Researcher: The target is the antirepressor protein C-terminal domain-containing protein from Vibrionaceae.

Target sequence: MLKLNPYLTSIIKAMQDGHWFEQCADYRVTHTSFIGSRGFNIKLNHRTVFKLFREGLITYQTIYPYGVKRYVFELTQEGRALNVSNH

Starting minibinder: SLDDRIFEKFKNEVFNLVPEEIKRELKEAGKKGDKYLLAQTSEKLYNFIQSSPRVQNLIKKYSKILRVPEDLLTAFLMEYVIEAAINQ

Predicted complex (target, then binder):
């Protein structure tokens, strides 16, 4: 059975509401923390993203805006279907 | 938590293989807040990781254990190695 604490639940709920987050993967620039879409104010770390990925709830796409490699994280079908509220 | 322990072991194994010169430069860049030096040295670290047969074998091994694509695992590894070097 998948267990999500309140912190992880808040991330999935925000993404179900249309949010996403990105990570810069171009090591010619300062590698930075995750950057969320507008209004996504939840602080992220690599352990959290790793867990959500391993649980099959998020995935990523690789993009190259202005030649800079970035990973854009989004929900999987399983993540979109997950019931994160009681009732 | 087991996954956290496995990843920590992976990161430490790679960290021990990283040339001391790269680790010292990363620490210096972090101490000075020198973003240019940090970017330059991070590229050196990436090139080392990509060219070292021992590190590549570790990435392949842990990618299977953790069930994470090598490309994404490398990105997480880079962040943790840089953080460890800055804070050493």
């Amino acid at each position: 059975m998948l267990k999500l604490n309140p912190y992880l639940t808040s991330i999935i709920k925000a993404m179900q509401d249309g949010h996403w987050f990105e990570q810069c993967a171009d090591y010619r620039v300062t590698h930075t923390s995750f950057i969320g879409s507008r209004g996504f104010n939840i602080k992220l770390n690599h352990r959290t993203v790793f867990k959500l990925f391993r649980e099959g709830l998020i995935t990523y796409q690789t993009i190259y805006p202005y030649g800079v490699k970035r990973y854009v994280f989004e929900l999987t079908q399983e993540g979109r279907a997950l019931n994160v509220s009681n009732h | 938590s087991l996954d956290d322990r496995i990843f920590e072991k992976f990161k430490n194994e790679v960290f021990n293989l990283v040339p001391e010169e790269i680790k010292r430069e990363l620490k210096e860049a972090g101490k000075k807040g020198d973003k240019y030096l940090l970017a330059q040295t991070s590229e050196k670290l990436y090139n080392f990781i990509q060219s070292s047969p021992r590190v590549q074998n570790l990435i392949k091994k842990y990618s299977k254990i953790l069930r994470v694509p090598e490309d994404l695992l490398t990105a997480f590894l880079m962040e943790y190695v840089i953080e460890a070097a800055i804070n050493q």

Modeller: Every structure and change in binding here is predicted, not measured.

Researcher: The first mutant is Leu72Thr, in the binder's fifth helix, where leucine nestles among the target's Phe53, Tyr60, Tyr71 and Phe73. How does it alter the interaction?

Modeller: The predicted interaction is greatly diminished, and no reliable pose emerges. Threonine is probably too short and polar for this aromatic pocket. The starting design remains the current lead.

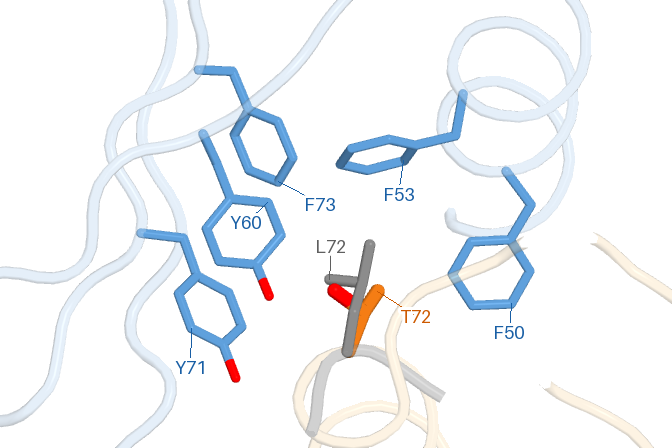
Leu72Thr by the target's Phe53, Tyr60, Tyr71 and Phe73, with the old side chain gray, the new one orange and target residues blue. Dashes in these pictures mark polar contacts in a single prediction; the text follows the consensus of the predictions, so the two can differ.

Researcher: Binder Val68, in the loop before that helix, rests against the target's Phe50, Phe53 and Arg54. Before I order Val68His, does it hurt binding?

Modeller: Yes, predicted binding suffers badly, and the binder's placement becomes uncertain. A larger, polar ring likely fits poorly where valine meets the phenylalanines.

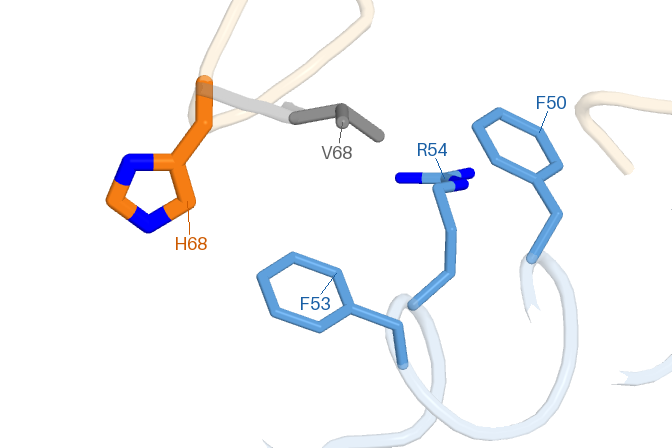
Val68His laid onto the current lead's pose, by the target's Phe50, Phe53 and Arg54.

Researcher: Ser42, in the binder's third helix, just grazes the target's Tyr27. Is Ser42Trp tighter, looser or the same?

Modeller: Looser, as modelled. There is no dependable pose to explain why, though tryptophan may be too bulky here. Serine stays.

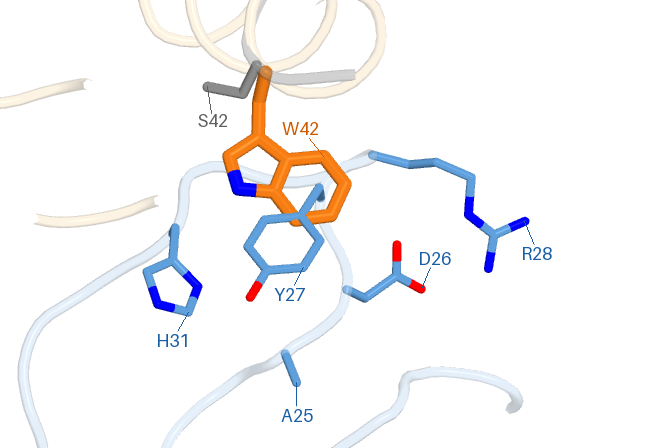
Ser42Trp laid onto the current lead's pose, near the target's Tyr27, Arg28 and His31.

Researcher: In the same helix, Ala39 brushes the target's Tyr27, Arg28 and Val29. Characterise the effect of Ala39Asn.

Modeller: Neutral: predicted binding is about the same. Asparagine skims the target's Tyr27, Val29 and His31. Binder Ile82 gains contact with target His31, while binder Tyr80 loses target His46. Those shifts may cancel, and the replacement is not kept.

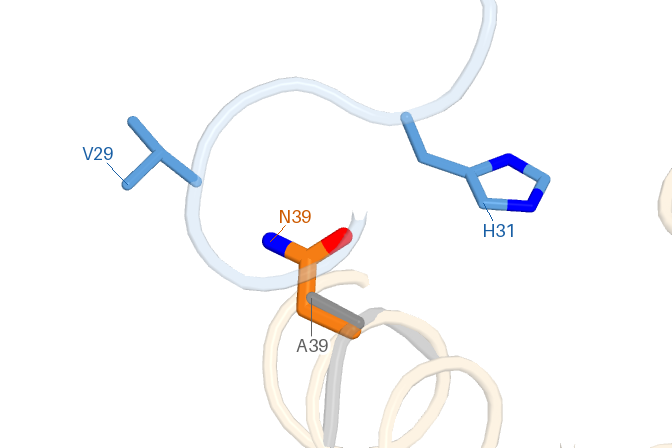
Ala39Asn near the target's Val29 and His31, with the old binder laid onto the new pose.

Researcher: Binder Lys35, a turn earlier, only just reaches the target's Thr30. What does Lys35Gly do to the interaction?

Modeller: It leaves the computed interaction essentially unaltered. Glycine makes no lasting contact. Binder Pro69 picks up target Tyr60, and binder Leu72 trades target Phe53 for Phe50. The lysine seems to contribute little, and the current lead stands.

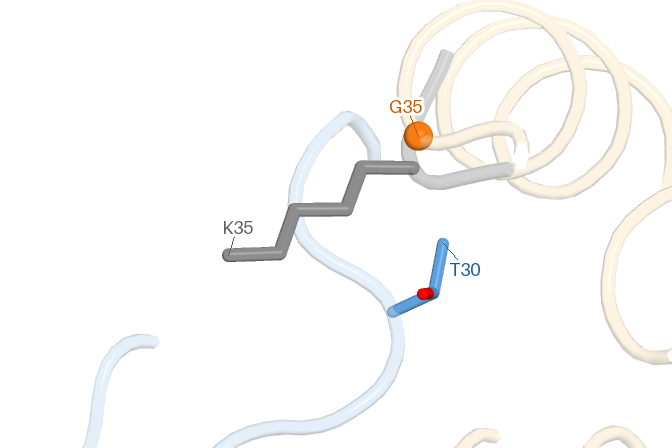
Lys35Gly beside the target's Thr30.

Researcher: Glu79, in the binder's fifth helix, lies against the target's His31. Would Glu79Ser hurt binding?

Modeller: No, it is predicted to be essentially neutral. Serine has only a glancing contact with target Thr32, so the glutamate's packing looks dispensable. The mutant is not carried forward.

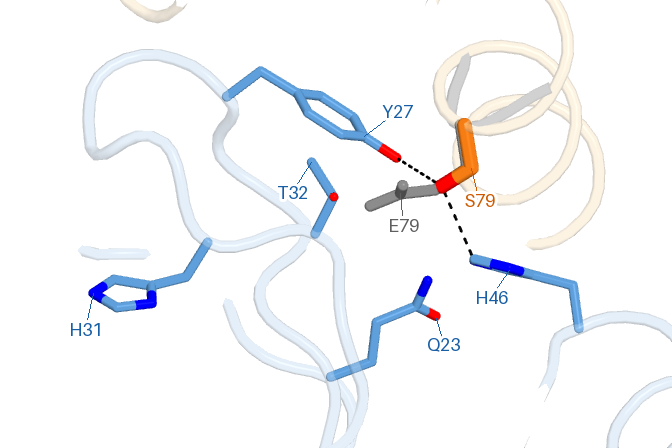
Glu79Ser with the target's His31, Thr32 and His46.

Researcher: Pro69, in the binder loop with Val68, leans on the target's Phe53. What is the verdict on Pro69Phe?

Modeller: Much looser in the prediction, with no trustworthy pose. Proline's rigidity may shape the loop, or phenylalanine may crowd the target's rings.

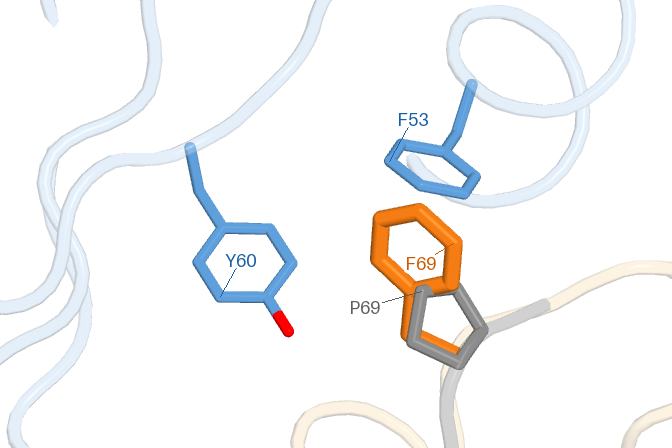
Pro69Phe by the target's Phe53 and Tyr60.

Researcher: Now Glu8Thr in the first helix, with Thr74Ser and Glu79Phe in the fifth. Glu8 grazes target Arg47, Thr74 grazes target Tyr27, and Glu79 meets target His31. How would you characterise the combination?

Modeller: Neutral: modelled binding hardly moves. Thr8 and Ser74 have no persistent contacts, while Phe79 settles against target His46. These positions appear tolerant, although opposing effects could be hidden. None of the replacements is kept.

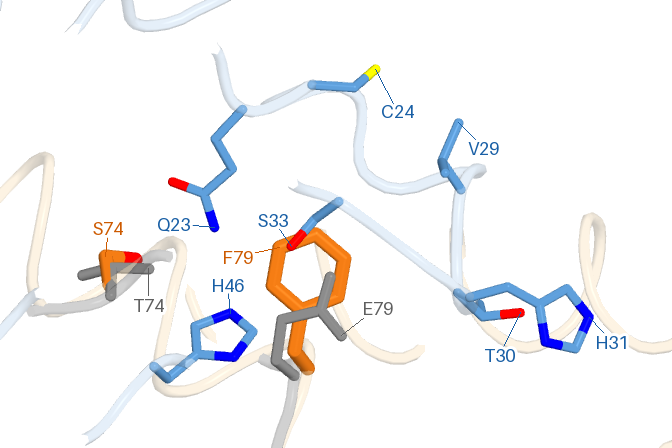
Glu79Phe and Thr74Ser near the target's Gln23, His31, Ser33 and His46.

Researcher: Asp4, in the binder's first helix, lies against the target's Arg47 and forms a salt bridge with it. How does Asp4Glu alter the interaction?

Modeller: The predicted interaction is greatly enhanced. Glu4 gives up Arg47 and rests on target Phe50, while binder Pro69 gains target Tyr60. The charge is unchanged, so the extra methylene may help by reaching the aromatic surface. This mutant becomes the current lead.

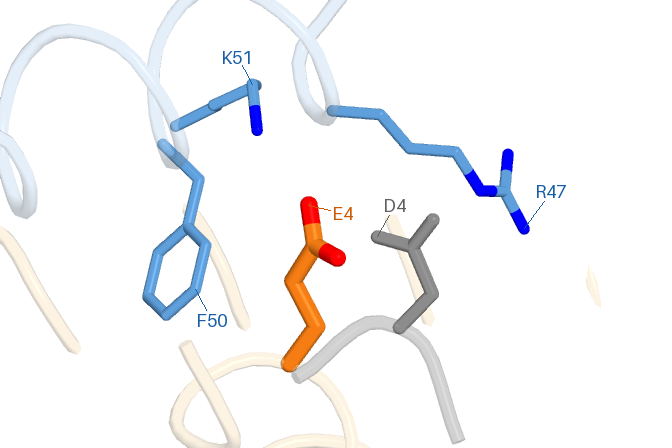
Asp4Glu with the target's Arg47, Phe50 and Lys51.

Researcher: In that lead, Phe76 of the fifth helix contacts the target's Val49 and Phe50. Before Phe76Leu goes on the order sheet, does it hurt?

Modeller: No, it is predicted to help. Leucine keeps those contacts and adds target His46. Binder Glu4 and Glu8 form salt bridges to target Lys51 and Arg47 respectively, and binder Phe7 meets target His46, though binder Leu72 loses target Tyr71. A smaller hydrophobic side chain may let the helices seat better. The current lead now includes Leu76.

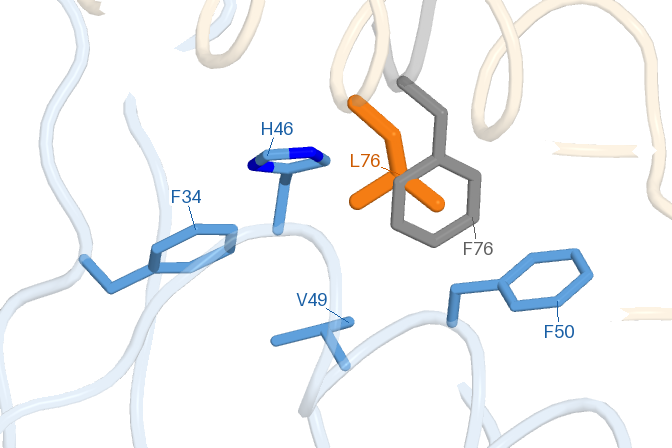
Phe76Leu among the target's Phe34, His46, Val49 and Phe50.

Researcher: Next come Lys31Arg, Ser42Gln and Tyr80Ala together. Lys31, in the second helix, has no stable contact; Ser42 brushes target Tyr27 and His31; Tyr80, in the fifth helix, sits against target His46. Tighter, looser or the same?

Modeller: Tighter, by prediction. Gln42 lies along target Tyr27 and His31, hydrogen bonding to His31 and the Val29 backbone. Binder Arg31 makes no regular contact, and Ala80 still meets target His46. Binder Glu4 regains target Phe50, binder Glu83 takes over from Glu8 in bridging to target Arg47, and binder Lys11 loses its packing and hydrogen bond with target His46. Glutamine's reach is a plausible contributor, but no replacement is isolated. All three enter the current lead.

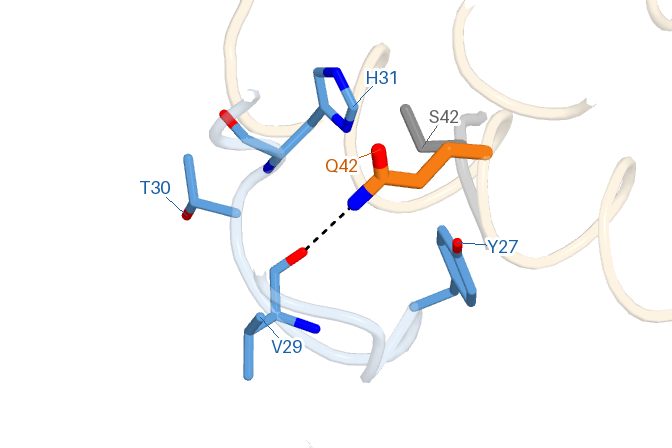
Ser42Gln beside the target's Tyr27, Val29, Thr30 and His31.

Researcher: Consider Gln42Ser with Asp71Lys and Ala75Val. Gln42 has the contacts just described. In the fifth helix, binder Asp71 touches target Tyr60 and Tyr71, hydrogen bonding to Tyr60, and Ala75 also touches that Tyr71. What is the effect?

Modeller: Strongly unfavourable: computed binding suffers, and the binder cannot be placed with confidence. Shortening residue 42, reversing the charge at 71 or crowding at 75 could each be responsible. The current lead is unchanged.

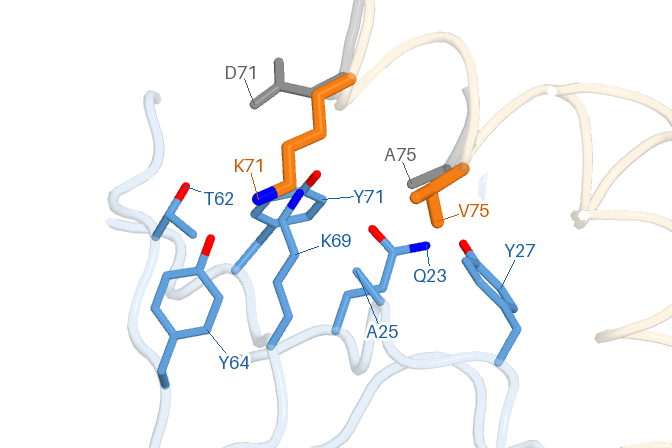
Asp71Lys and Ala75Val laid onto the current lead's pose, near the target's Tyr27, Thr62, Lys69 and Tyr71.

Researcher: Leu38, in the binder's third helix, has no consistent target contact. How does Leu38Tyr change the interaction?

Modeller: It leaves the predicted interaction about the same. Tyrosine reaches target His31, but this apparently peripheral contact adds little, so leucine stays.

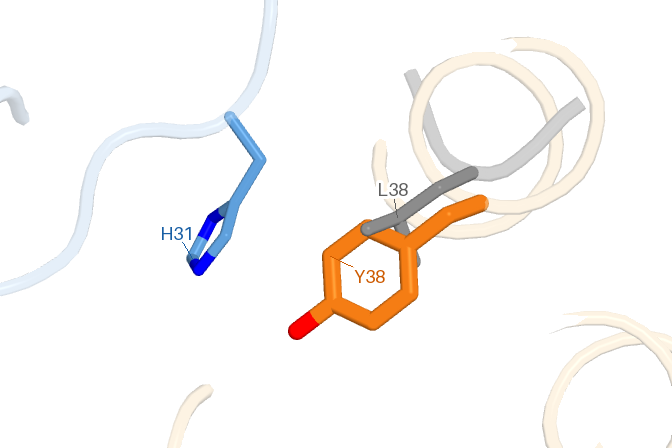
Leu38Tyr beside the target's His31.

Researcher: Take Tyr46Lys, Leu72Asp and Glu83Ala. Binder Tyr46, in the third helix, rests on target Tyr27. In the fifth, Leu72 sits among target Phe53, Tyr60 and Phe73, and Glu83 pairs with target Arg47. Would this mutant hurt binding?

Modeller: Yes, predicted binding suffers severely, and the pose changes. Lys46 holds no contact, Asp72 lies against target Ile35, and Ala83 skims the target's Arg28 and Val68. Putting a charge into the aromatic pocket is a likely cause, though the other replacements may contribute. None is retained.

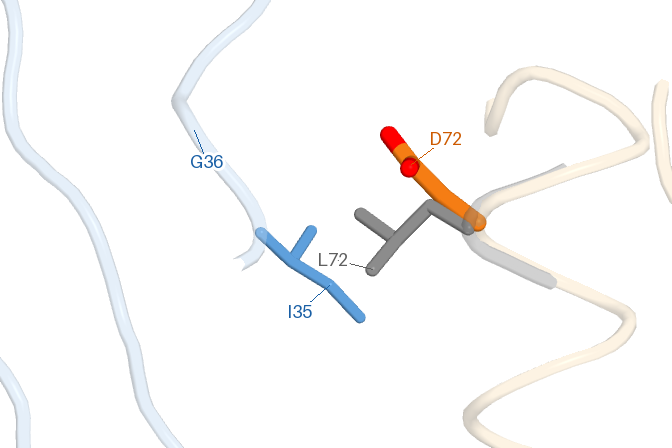
Leu72Asp near the target's Ile35 and Gly36, with the old binder laid onto the new pose.

Researcher: Binder Gln42 contacts target Tyr27 and His31, with hydrogen bonds to His31 and the Val29 backbone. Your verdict on Gln42Met?

Modeller: About the same, as computed. Methionine keeps the packing on Tyr27 and His31 without the hydrogen bonds. Given the tryptophan result, a long, flexible side chain seems to matter more than polarity or sheer bulk. Glutamine stays.

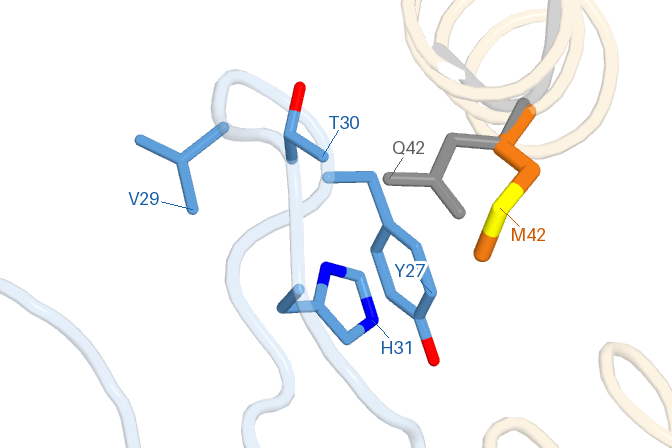
Gln42Met with the target's Tyr27, Val29 and His31.

Researcher: Back to binder Leu72, against the target's Phe53, Tyr60 and Phe73. Characterise Leu72Pro.

Modeller: Very unfavourable: predicted binding falls sharply. Proline retains Phe53 and Tyr60 but misses Phe73. Binder Asp71 loses its hydrogen bond to target Tyr60, and target Arg54 loses packing with binder Val68 while gaining it with Asp3. Proline probably underfills the pocket and may distort the helix, so leucine remains.

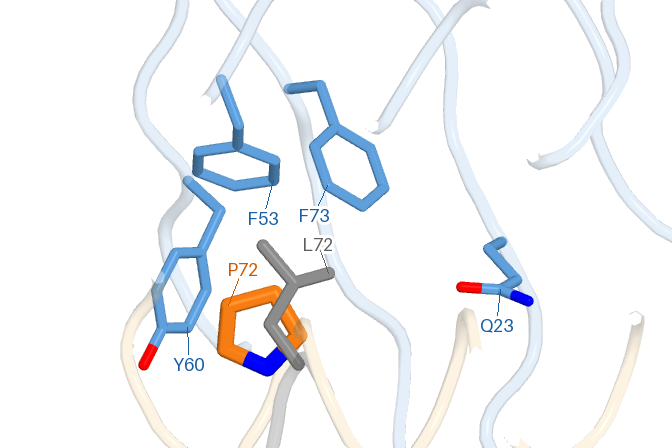
Leu72Pro by the target's Phe53, Tyr60 and Phe73.

Researcher: Asp3, in the binder's first helix, touches target Phe50 and forms a salt bridge with target Arg54. How does Asp3Ser alter the interaction?

Modeller: The modelled interaction is essentially unaltered. Serine keeps the Phe50 contact without the salt bridge, suggesting that this charge pair adds little. The replacement is not adopted.

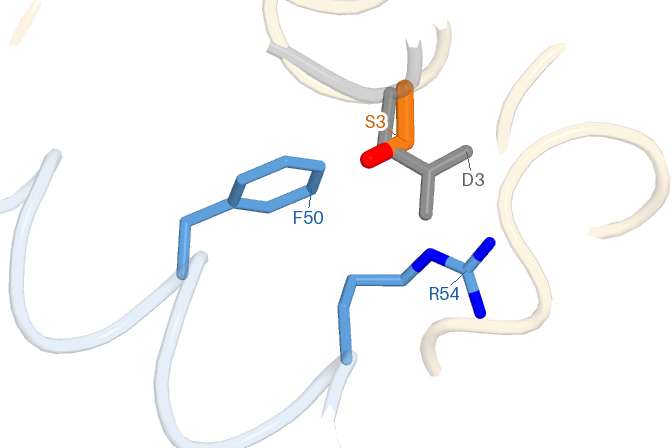
Asp3Ser beside the target's Phe50 and Arg54.

Researcher: Which design ranks best overall?

Modeller: The one carrying Asp4Glu, Lys31Arg, Ser42Gln, Phe76Leu and Tyr80Ala. Its predicted binding is far better than the starting design's, and its interface is modelled with confidence.

Final sequence: SLDERIFEKFKNEVFNLVPEEIKRELKEAGRKGDKYLLAQTQEKLYNFIQSSPRVQNLIKKYSKILRVPEDLLTALLMEAVIEAAINQ

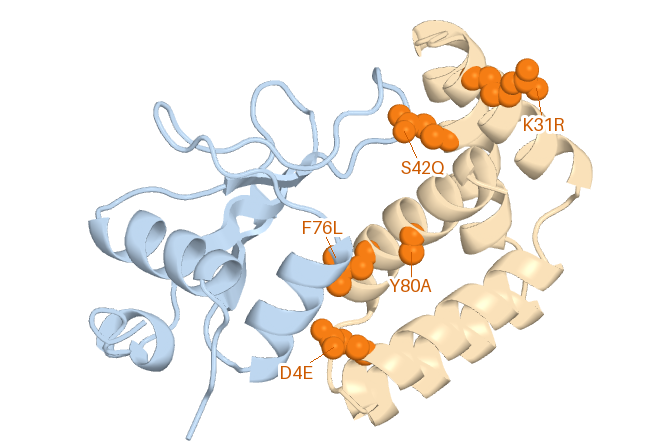
The whole final complex, with the target pale blue, the binder pale orange and side chains that differ from the start as orange spheres.

Researcher: What does this target want from a binder?

Modeller: The predictions favour well-fitted hydrophobic side chains on the target's aromatic patch of Phe50, Phe53, Tyr60 and Phe73. The binder's Val68, Pro69 and Leu72 appear to carry that contact. Beside them, leucine is preferred to phenylalanine at 76, and glutamate to aspartate at 4, where it reaches target Phe50. At binder position 42, a flexible glutamine or methionine suits the target loop bearing Tyr27 and His31.

They argue against polar residues at binder positions 68 and 72, proline at 72, and large rings at 42 and 69. Binder Asp71 and Ala75 are prudent to keep, although their replacements appear only in combination. Positions 3, 35, 38, 39 and 79 tolerate the replacements tried. Overall, the predictions favour side-chain fit over any single salt bridge or hydrogen bond.